# Variants of a minibinder against a bacterial DUF1330 protein

The starting design was a helical minibinder of 94 residues that lay across a helix and the neighbouring strands of its target, a bacterial DUF1330 domain-containing protein. All structures and outcomes here were computed, and none was confirmed by experiment.

Target sequence: MAVNPTGEALKKFLEEDPGGPVVMLNLLRFAPGGRKPYAEYAREVAKRFSARYGVEVLYAGEGSTALVAEDGQAWDAVMLVRYPSREAFSRMVADPEYREVTGLRTQALTEAVLQATTPWNPGARPREDAG

Starting design: LTRAERRERLKRRLFRLIKELLEEIKDDPDIDLDNADRRTQRNFARIARRFFRRRGIYPKSSALFAMLLYSVADLDDDDDIDDLADVLADLLDQ

Modelled complex:
Amino acid sequence: MAVNPTGEALKKFLEEDPGGPVVMLNLLRFAPGGRKPYAEYAREVAKRFSARYGVEVLYAGEGSTALVAEDGQAWDAVMLVRYPSREAFSRMVADPEYREVTGLRTQALTEAVLQATTPWNPGARPREDAG
Amino acid sequence: LTRAERRERLKRRLFRLIKELLEEIKDDPDIDLDNADRRTQRNFARIARRFFRRRGIYPKSSALFAMLLYSVADLDDDDDIDDLADVLADLLDQ
Repeated sequence: MAVNPTGEALKKFLEEDPGGPVVMLNLLRFAPGGRKPYAEYAREVAKRFSARYGVEVLYAGEGSTALVAEDGQAWDAVMLVRYPSREAFSRMVADPEYREVTGLRTQALTEAVLQATTPWNPGARPREDAG
Repeated sequence: LTRAERRERLKRRLFRLIKELLEEIKDDPDIDLDNADRRTQRNFARIARRFFRRRGIYPKSSALFAMLLYSVADLDDDDDIDDLADVLADLLDQ
């Protein structure tokens, strides 16, 4: 199962960039013993890359009761992480120093969702030309 | 106090508190730091959250705070603890 973005996914991510900040949804499923290498990965990101790339963890939560979910849709952890731009995220992922710590993330996870989001503005007009 | 002075004071307090927490964990029979199973991490997180809450520290995400504390739990290097205190001070200052 893929837990890290591919080059093709990063290309699409950048091509679809609306500009401005991006909030990345992380849904995480830990391998046996994976919480420790994930914690180490998170510490390395916070220490070495957060200031450089503007990484801000908006929310981190341990998965709890899944009140509505199909089998396999419960997650061990949820994180919302803001970057100042899609370019900033992509530069971090491409950084050779960051690549030194990605093995910790790969070791930690059996499954992940990493998905860009944009603000949901209830009552906003559709993105088609509204005039 | 300036924001920088408050942050530095917080960092020094966090350094001491992290060391105190790790001393409490050292002989706890429910915590085997060589075993990274879910039960051990949950017990560590519970103890860490209670420890800081009792001392008036309420992070925005207690789960992230506990996870980061866990990352140094089996280390006895003051430099790693000092680095973590910096990270936690930044998180609390947000």

The binder's third helix set Met67, Leu68 and Ser71 against the target helix around Ala39, Ala42 and Arg43. Its second helix reached target Arg35 and Glu62, and its fourth met target Ala46 and Lys47.

Each variant was made from, and compared with, the reference: the best design up to that point. Below, residues belong to the binder unless labelled as the target's.

## 1. Positions 64 and 93

This variant had tyrosine in place of Leu64, which rested on target Val57, and threonine in place of Asp93, which had no lasting contact. The pair appeared highly beneficial to predicted binding and was carried forward. Tyr64 reached target Met79 as well as Val57, and Leu84 met target Arg43. Thr93 gained no partner, so the larger ring was the likelier contributor.

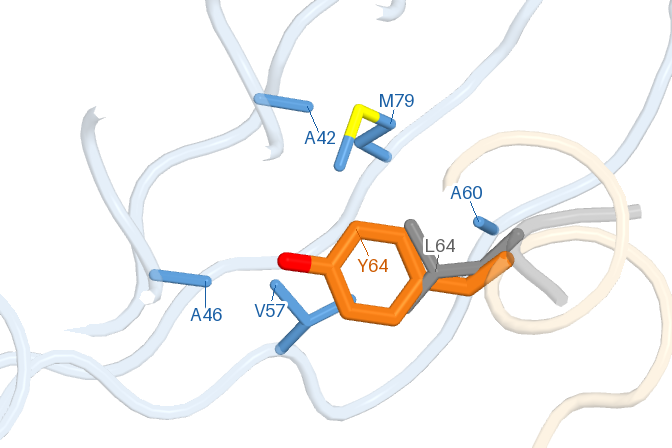
Tyrosine (orange) in place of Leu64 (gray), with target Ala42, Ala46, Val57, Ala60 and Met79 in blue. Here and below, any dashes link polar atoms that lie close in one sampled model; the discussion ignores those that don't recur across predictions.

## 2. Positions 38, 64, 72 and 75

Leucine stood in place of Arg38, a salt-bridge partner of target Glu62, and asparagine in place of Tyr64, which covered target Val57 and Met79. Isoleucine replaced Val72, which lay against target Arg43, and tyrosine replaced Leu75, which grazed it. Modelled binding greatly underperformed the reference. The binder could not be placed reliably, perhaps because a charge pair and a hydrophobic contact were removed together.

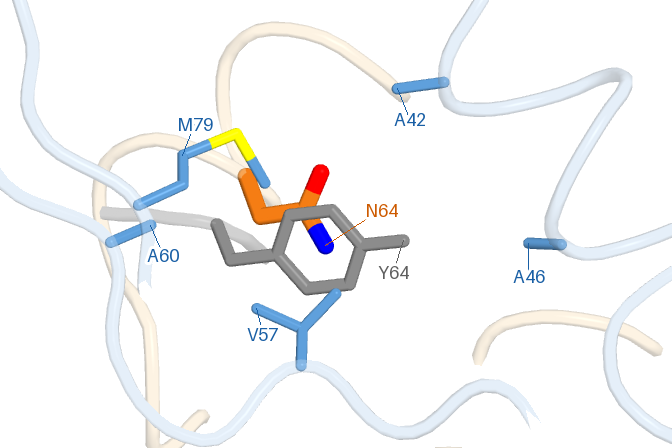
Asparagine in place of Tyr64, overlaid on the reference pose near target Val57 and Met79.

## 3. Position 68

Glutamine went in place of Leu68, which sat against target Ala42 and Arg43. The predicted affinity trailed far behind that of the reference. No dependable pose emerged. An alanine and the carbon stem of an arginine probably offered a polar amide too little in exchange for the water it would shed.

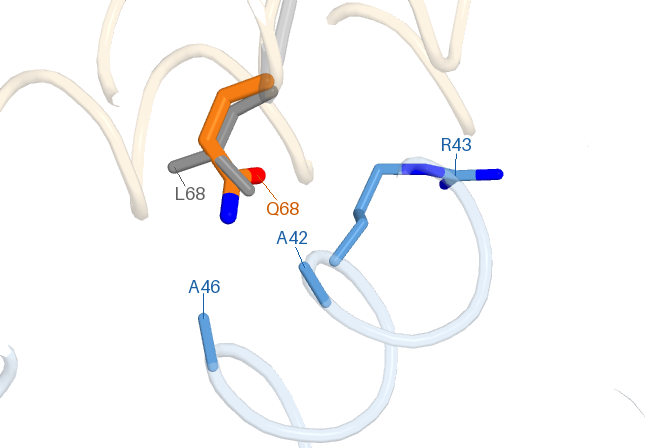
Glutamine in place of Leu68, with target Ala42, Arg43 and Ala46.

## 4. Position 80

Glutamate stood in place of Asp80, which only brushed target Arg43. Next to the reference, this variant was predicted to bind better, and the swap was kept. Glu80 formed salt bridges with target Arg43 and Lys47, although Leu84 lost its contact. The extra methylene likely brought the same charge within reach.

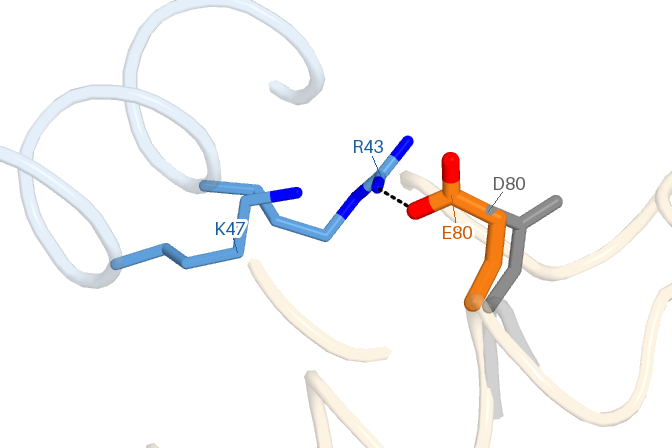
Glutamate in place of Asp80, with target Arg43 and Lys47.

## 5. Positions 64, 67, 70 and 71

Leucine went in place of Tyr64, on target Val57 and Met79. Phenylalanine replaced both Met67, on target Tyr38 and Ala39, and Tyr70, on target Lys36. Aspartate replaced Ser71, which hydrogen-bonded to target Arg43. The set appeared severely detrimental to computed binding. The pose was uncertain, and no single swap could be blamed.

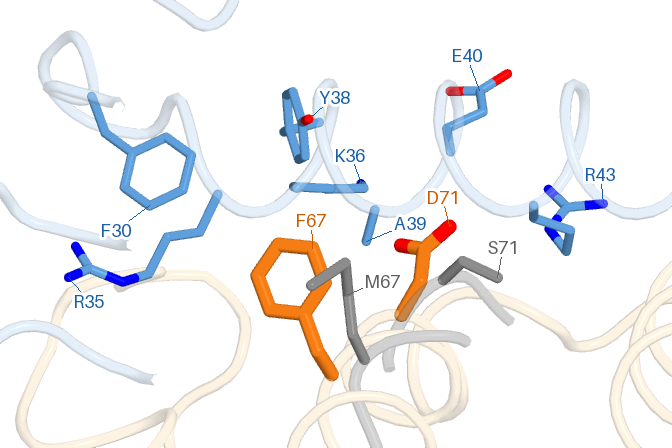
Aspartate in place of Ser71 and phenylalanine in place of Met67, with target Tyr38, Ala39, Glu40 and Arg43.

## 6. Position 72

This variant had aspartate in place of Val72, which leaned on target Arg43. Its predicted binding fell far short of the reference, with no trustworthy placement. An acid beside arginine can look attractive, but this one removed a nonpolar surface and may have been repelled by nearby target Glu40.

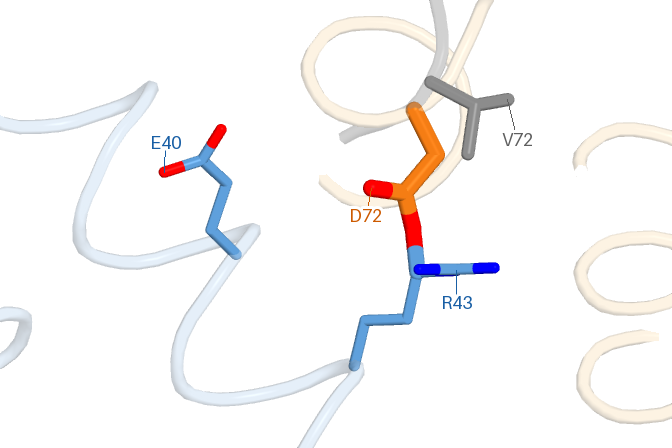
Aspartate in place of Val72, with target Glu40 and Arg43.

## 7. Position 70

Glutamate stood in place of Tyr70, which lay along target Lys36. The expected affinity trailed that of the reference by a wide margin. Glu70 found no steady partner, and Arg42 lost its salt bridge to target Glu62, though Lys60 gained one to target Glu56. The lysine apparently served better here as a surface for a ring than as a charge partner.

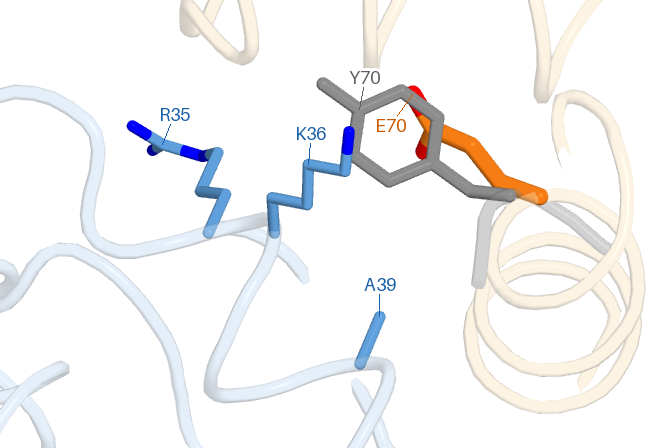
Glutamate in place of Tyr70, with target Arg35, Lys36 and Ala39.

## 8. Position 63

Glycine went in place of Ala63, which scarcely met target Ala60. Compared with the reference, the variant bound better in the prediction and took its place. Gly63 made the same faint contact, and Tyr64 lost touch with target Met79. The contacts did not explain the gain.

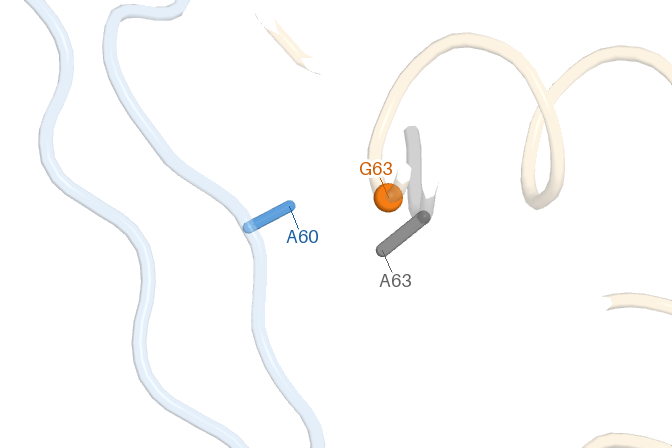
Glycine in place of Ala63, with target Ala60.

## 9. Positions 37 and 67

Glycine stood in place of Asp37, which grazed target Arg35, and tyrosine in place of Met67, which nestled among target Tyr38, Ala39, Ala42 and Met79. The pair appeared strongly detrimental to modelled binding. Tyr67 hydrogen-bonded to the target backbone but lost target Ala42 and Met79, while Ala36 left target Gly33. A rigid ring may have fitted less well than flexible methionine, though glycine could also have loosened the loop.

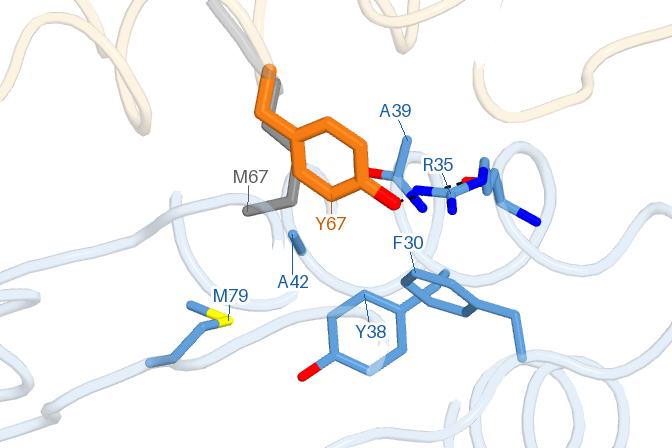
Tyrosine in place of Met67, with target Arg35, Tyr38, Ala39, Ala42 and Met79.

## 10. Positions 64 and 71

This variant had leucine in place of Tyr64, on target Val57, and tyrosine in place of Ser71, which sat against target Ala39 and Arg43. Its computed binding heavily underperformed the reference, and its position on the target was unclear. There was probably too little room for a ring where the serine had been.

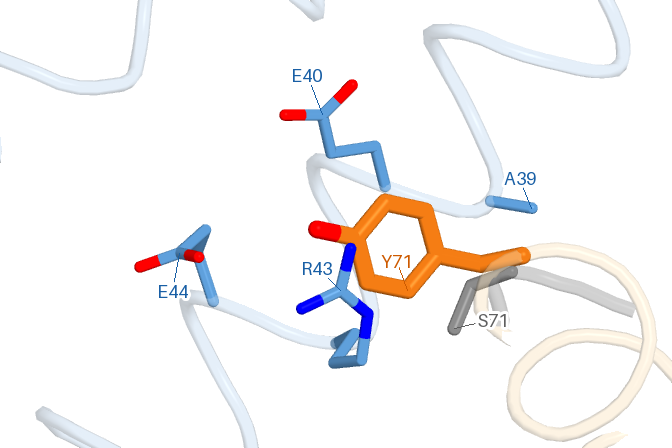
Tyrosine in place of Ser71, overlaid on the reference pose near target Ala39, Glu40, Arg43 and Glu44.

## 11. Position 64

The only swap was leucine in place of Tyr64, which rested on target Val57. The predicted affinity trailed that of the reference. Leucine still touched that valine but presumably filled the space less fully. The milder loss than in variant 10 suggested that Tyr71 had done harm of its own.

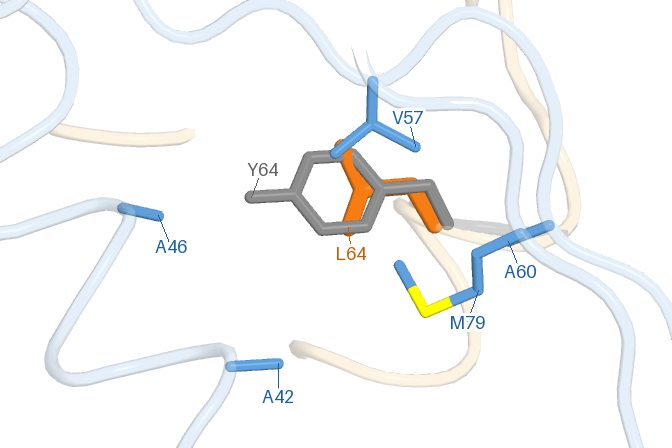
Leucine in place of Tyr64, with target Val57 and Met79.

## 12. Positions 36, 41, 70 and 83

Leucine went in place of Ala36, on target Gly33 and Lys36, and tryptophan in place of Gln41, hydrogen-bonded to target Arg35. Aspartate replaced Tyr70, on target Lys36, and asparagine replaced Asp83, paired with target Lys47. Next to the reference, the variant was expected to bind much worse. Leu36 made little contact, Trp41 turned to target Glu62, and Asp70 met target Lys36 and Ala39. Target Lys47 lost its salt bridges to positions 80 and 83, which plausibly added to the cost of removing the Tyr70 ring.

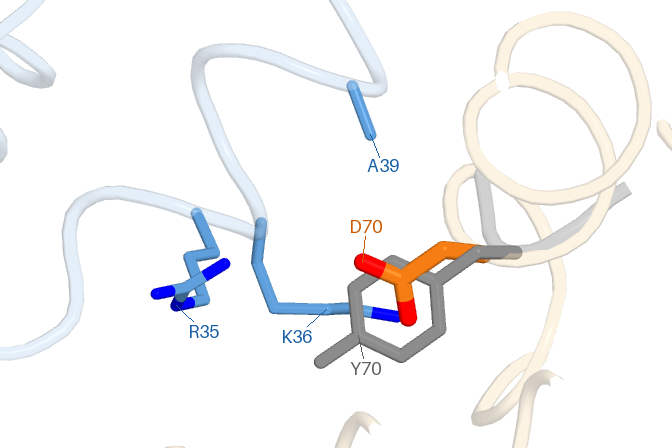
Aspartate in place of Tyr70, with target Arg35, Lys36 and Ala39.

## 13. Position 61

Leucine stood in place of Ser61, a loop residue skimming the target strand from Val57 to Ala60. The swap appeared detrimental to predicted binding. Leu61 settled on target Val57 and Tyr64 regained target Met79, so the added contacts did not account for the result. This spot may suit a polar side chain better.

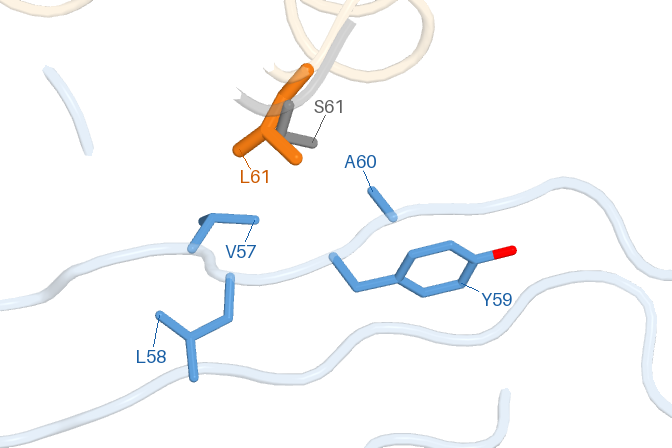
Leucine in place of Ser61, with target Val57, Leu58, Tyr59 and Ala60.

## 14. Positions 42 and 64

This variant had tyrosine in place of Arg42, salt-bridged to target Glu62, and leucine in place of Tyr64, on target Val57. Its modelled binding fell well below the reference. Leu64 kept its contact, but Tyr42 had no lasting one. Leucine alone had cost less, so the broken salt bridge probably deepened this large loss.

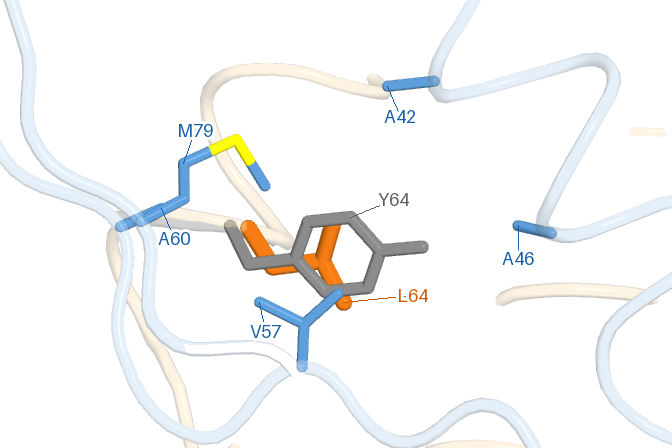
Leucine in place of Tyr64, with target Ala42, Ala46, Val57, Ala60 and Met79.

## 15. Positions 64 and 83

Methionine went in place of Tyr64, on target Val57, and tryptophan in place of Asp83, paired with target Lys47. The computed affinity lagged far behind that of the reference, and no reliable arrangement was found. The missing tyrosine, the lost charge or tryptophan's bulk could each have contributed.

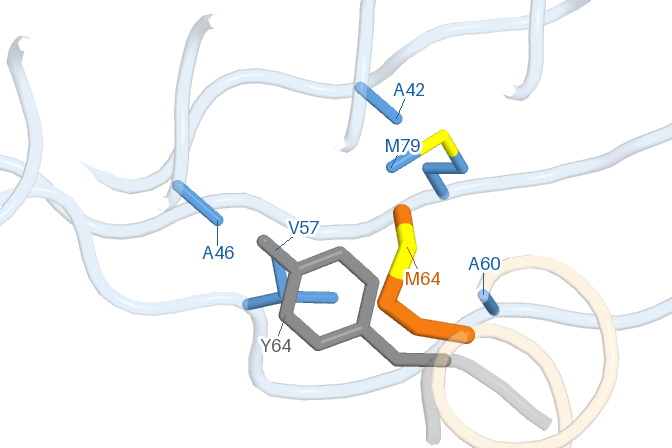
Methionine in place of Tyr64, with target Val57 and Met79.

## 16. Positions 35, 36, 41 and 61

Threonine stood in place of Asn35, which had no steady partner, and histidine in place of Ala36, on target Gly33 and Lys36. Tyrosine replaced Gln41, hydrogen-bonded to target Arg35, and asparagine replaced Ser61, which brushed the target strand. Next to the reference, the variant was predicted to bind better, and all four swaps were kept.

Thr35 grazed target Gly33, His36 and Tyr41 lay against their predecessors' partners, and Asn61 hydrogen-bonded to the backbone of target Val57. Elsewhere, Leu84 regained target Arg43 as Val72 left it, and Glu80 parted from target Lys47. The rings and the backbone bond may have helped, but none was tested alone.

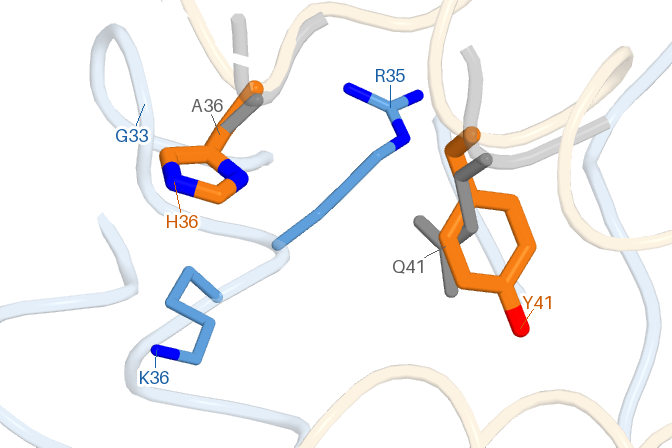
Histidine in place of Ala36 and tyrosine in place of Gln41, with target Gly33, Arg35 and Lys36.

## The resulting design

Variant 16 ranked best overall, with predicted binding far better than the start. It carried Thr35, His36, Tyr41, Asn61, Gly63, Tyr64, Glu80 and Thr93.

Final sequence: LTRAERRERLKRRLFRLIKELLEEIKDDPDIDLDTHDRRTYRNFARIARRFFRRRGIYPKNSGYFAMLLYSVADLDDDDEIDDLADVLADLLTQ

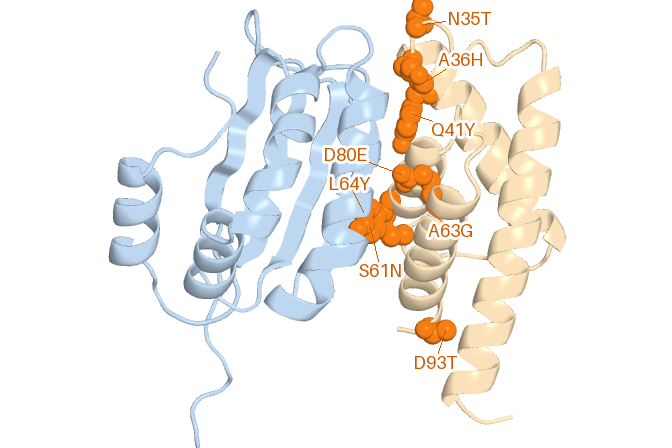
The final complex, with the target pale blue, the binder pale orange and side chains that differ from the start as orange spheres.

## What this target wants from a binder

The predictions favored a close-fitting, mostly nonpolar third helix: tyrosine at 64 on target Val57, flexible methionine at 67 by target Tyr38, leucine at 68 on target Ala42 and Arg43, a ring at 70 along target Lys36, and a small hydrogen-bonding residue at 71.

Around that core they favored complementary charges, with Arg42 facing target Glu62, Glu80 reaching target Arg43, and Asp83 paired with target Lys47. Glycine was preferred at 63, while rings at 36 and 41 and asparagine at 61 were supported only as part of a group.

They disfavored glutamine at 68, leucine at 61 or 64, probably bulk at 71, and acids at 70 or 72, even beside the target's positive charges.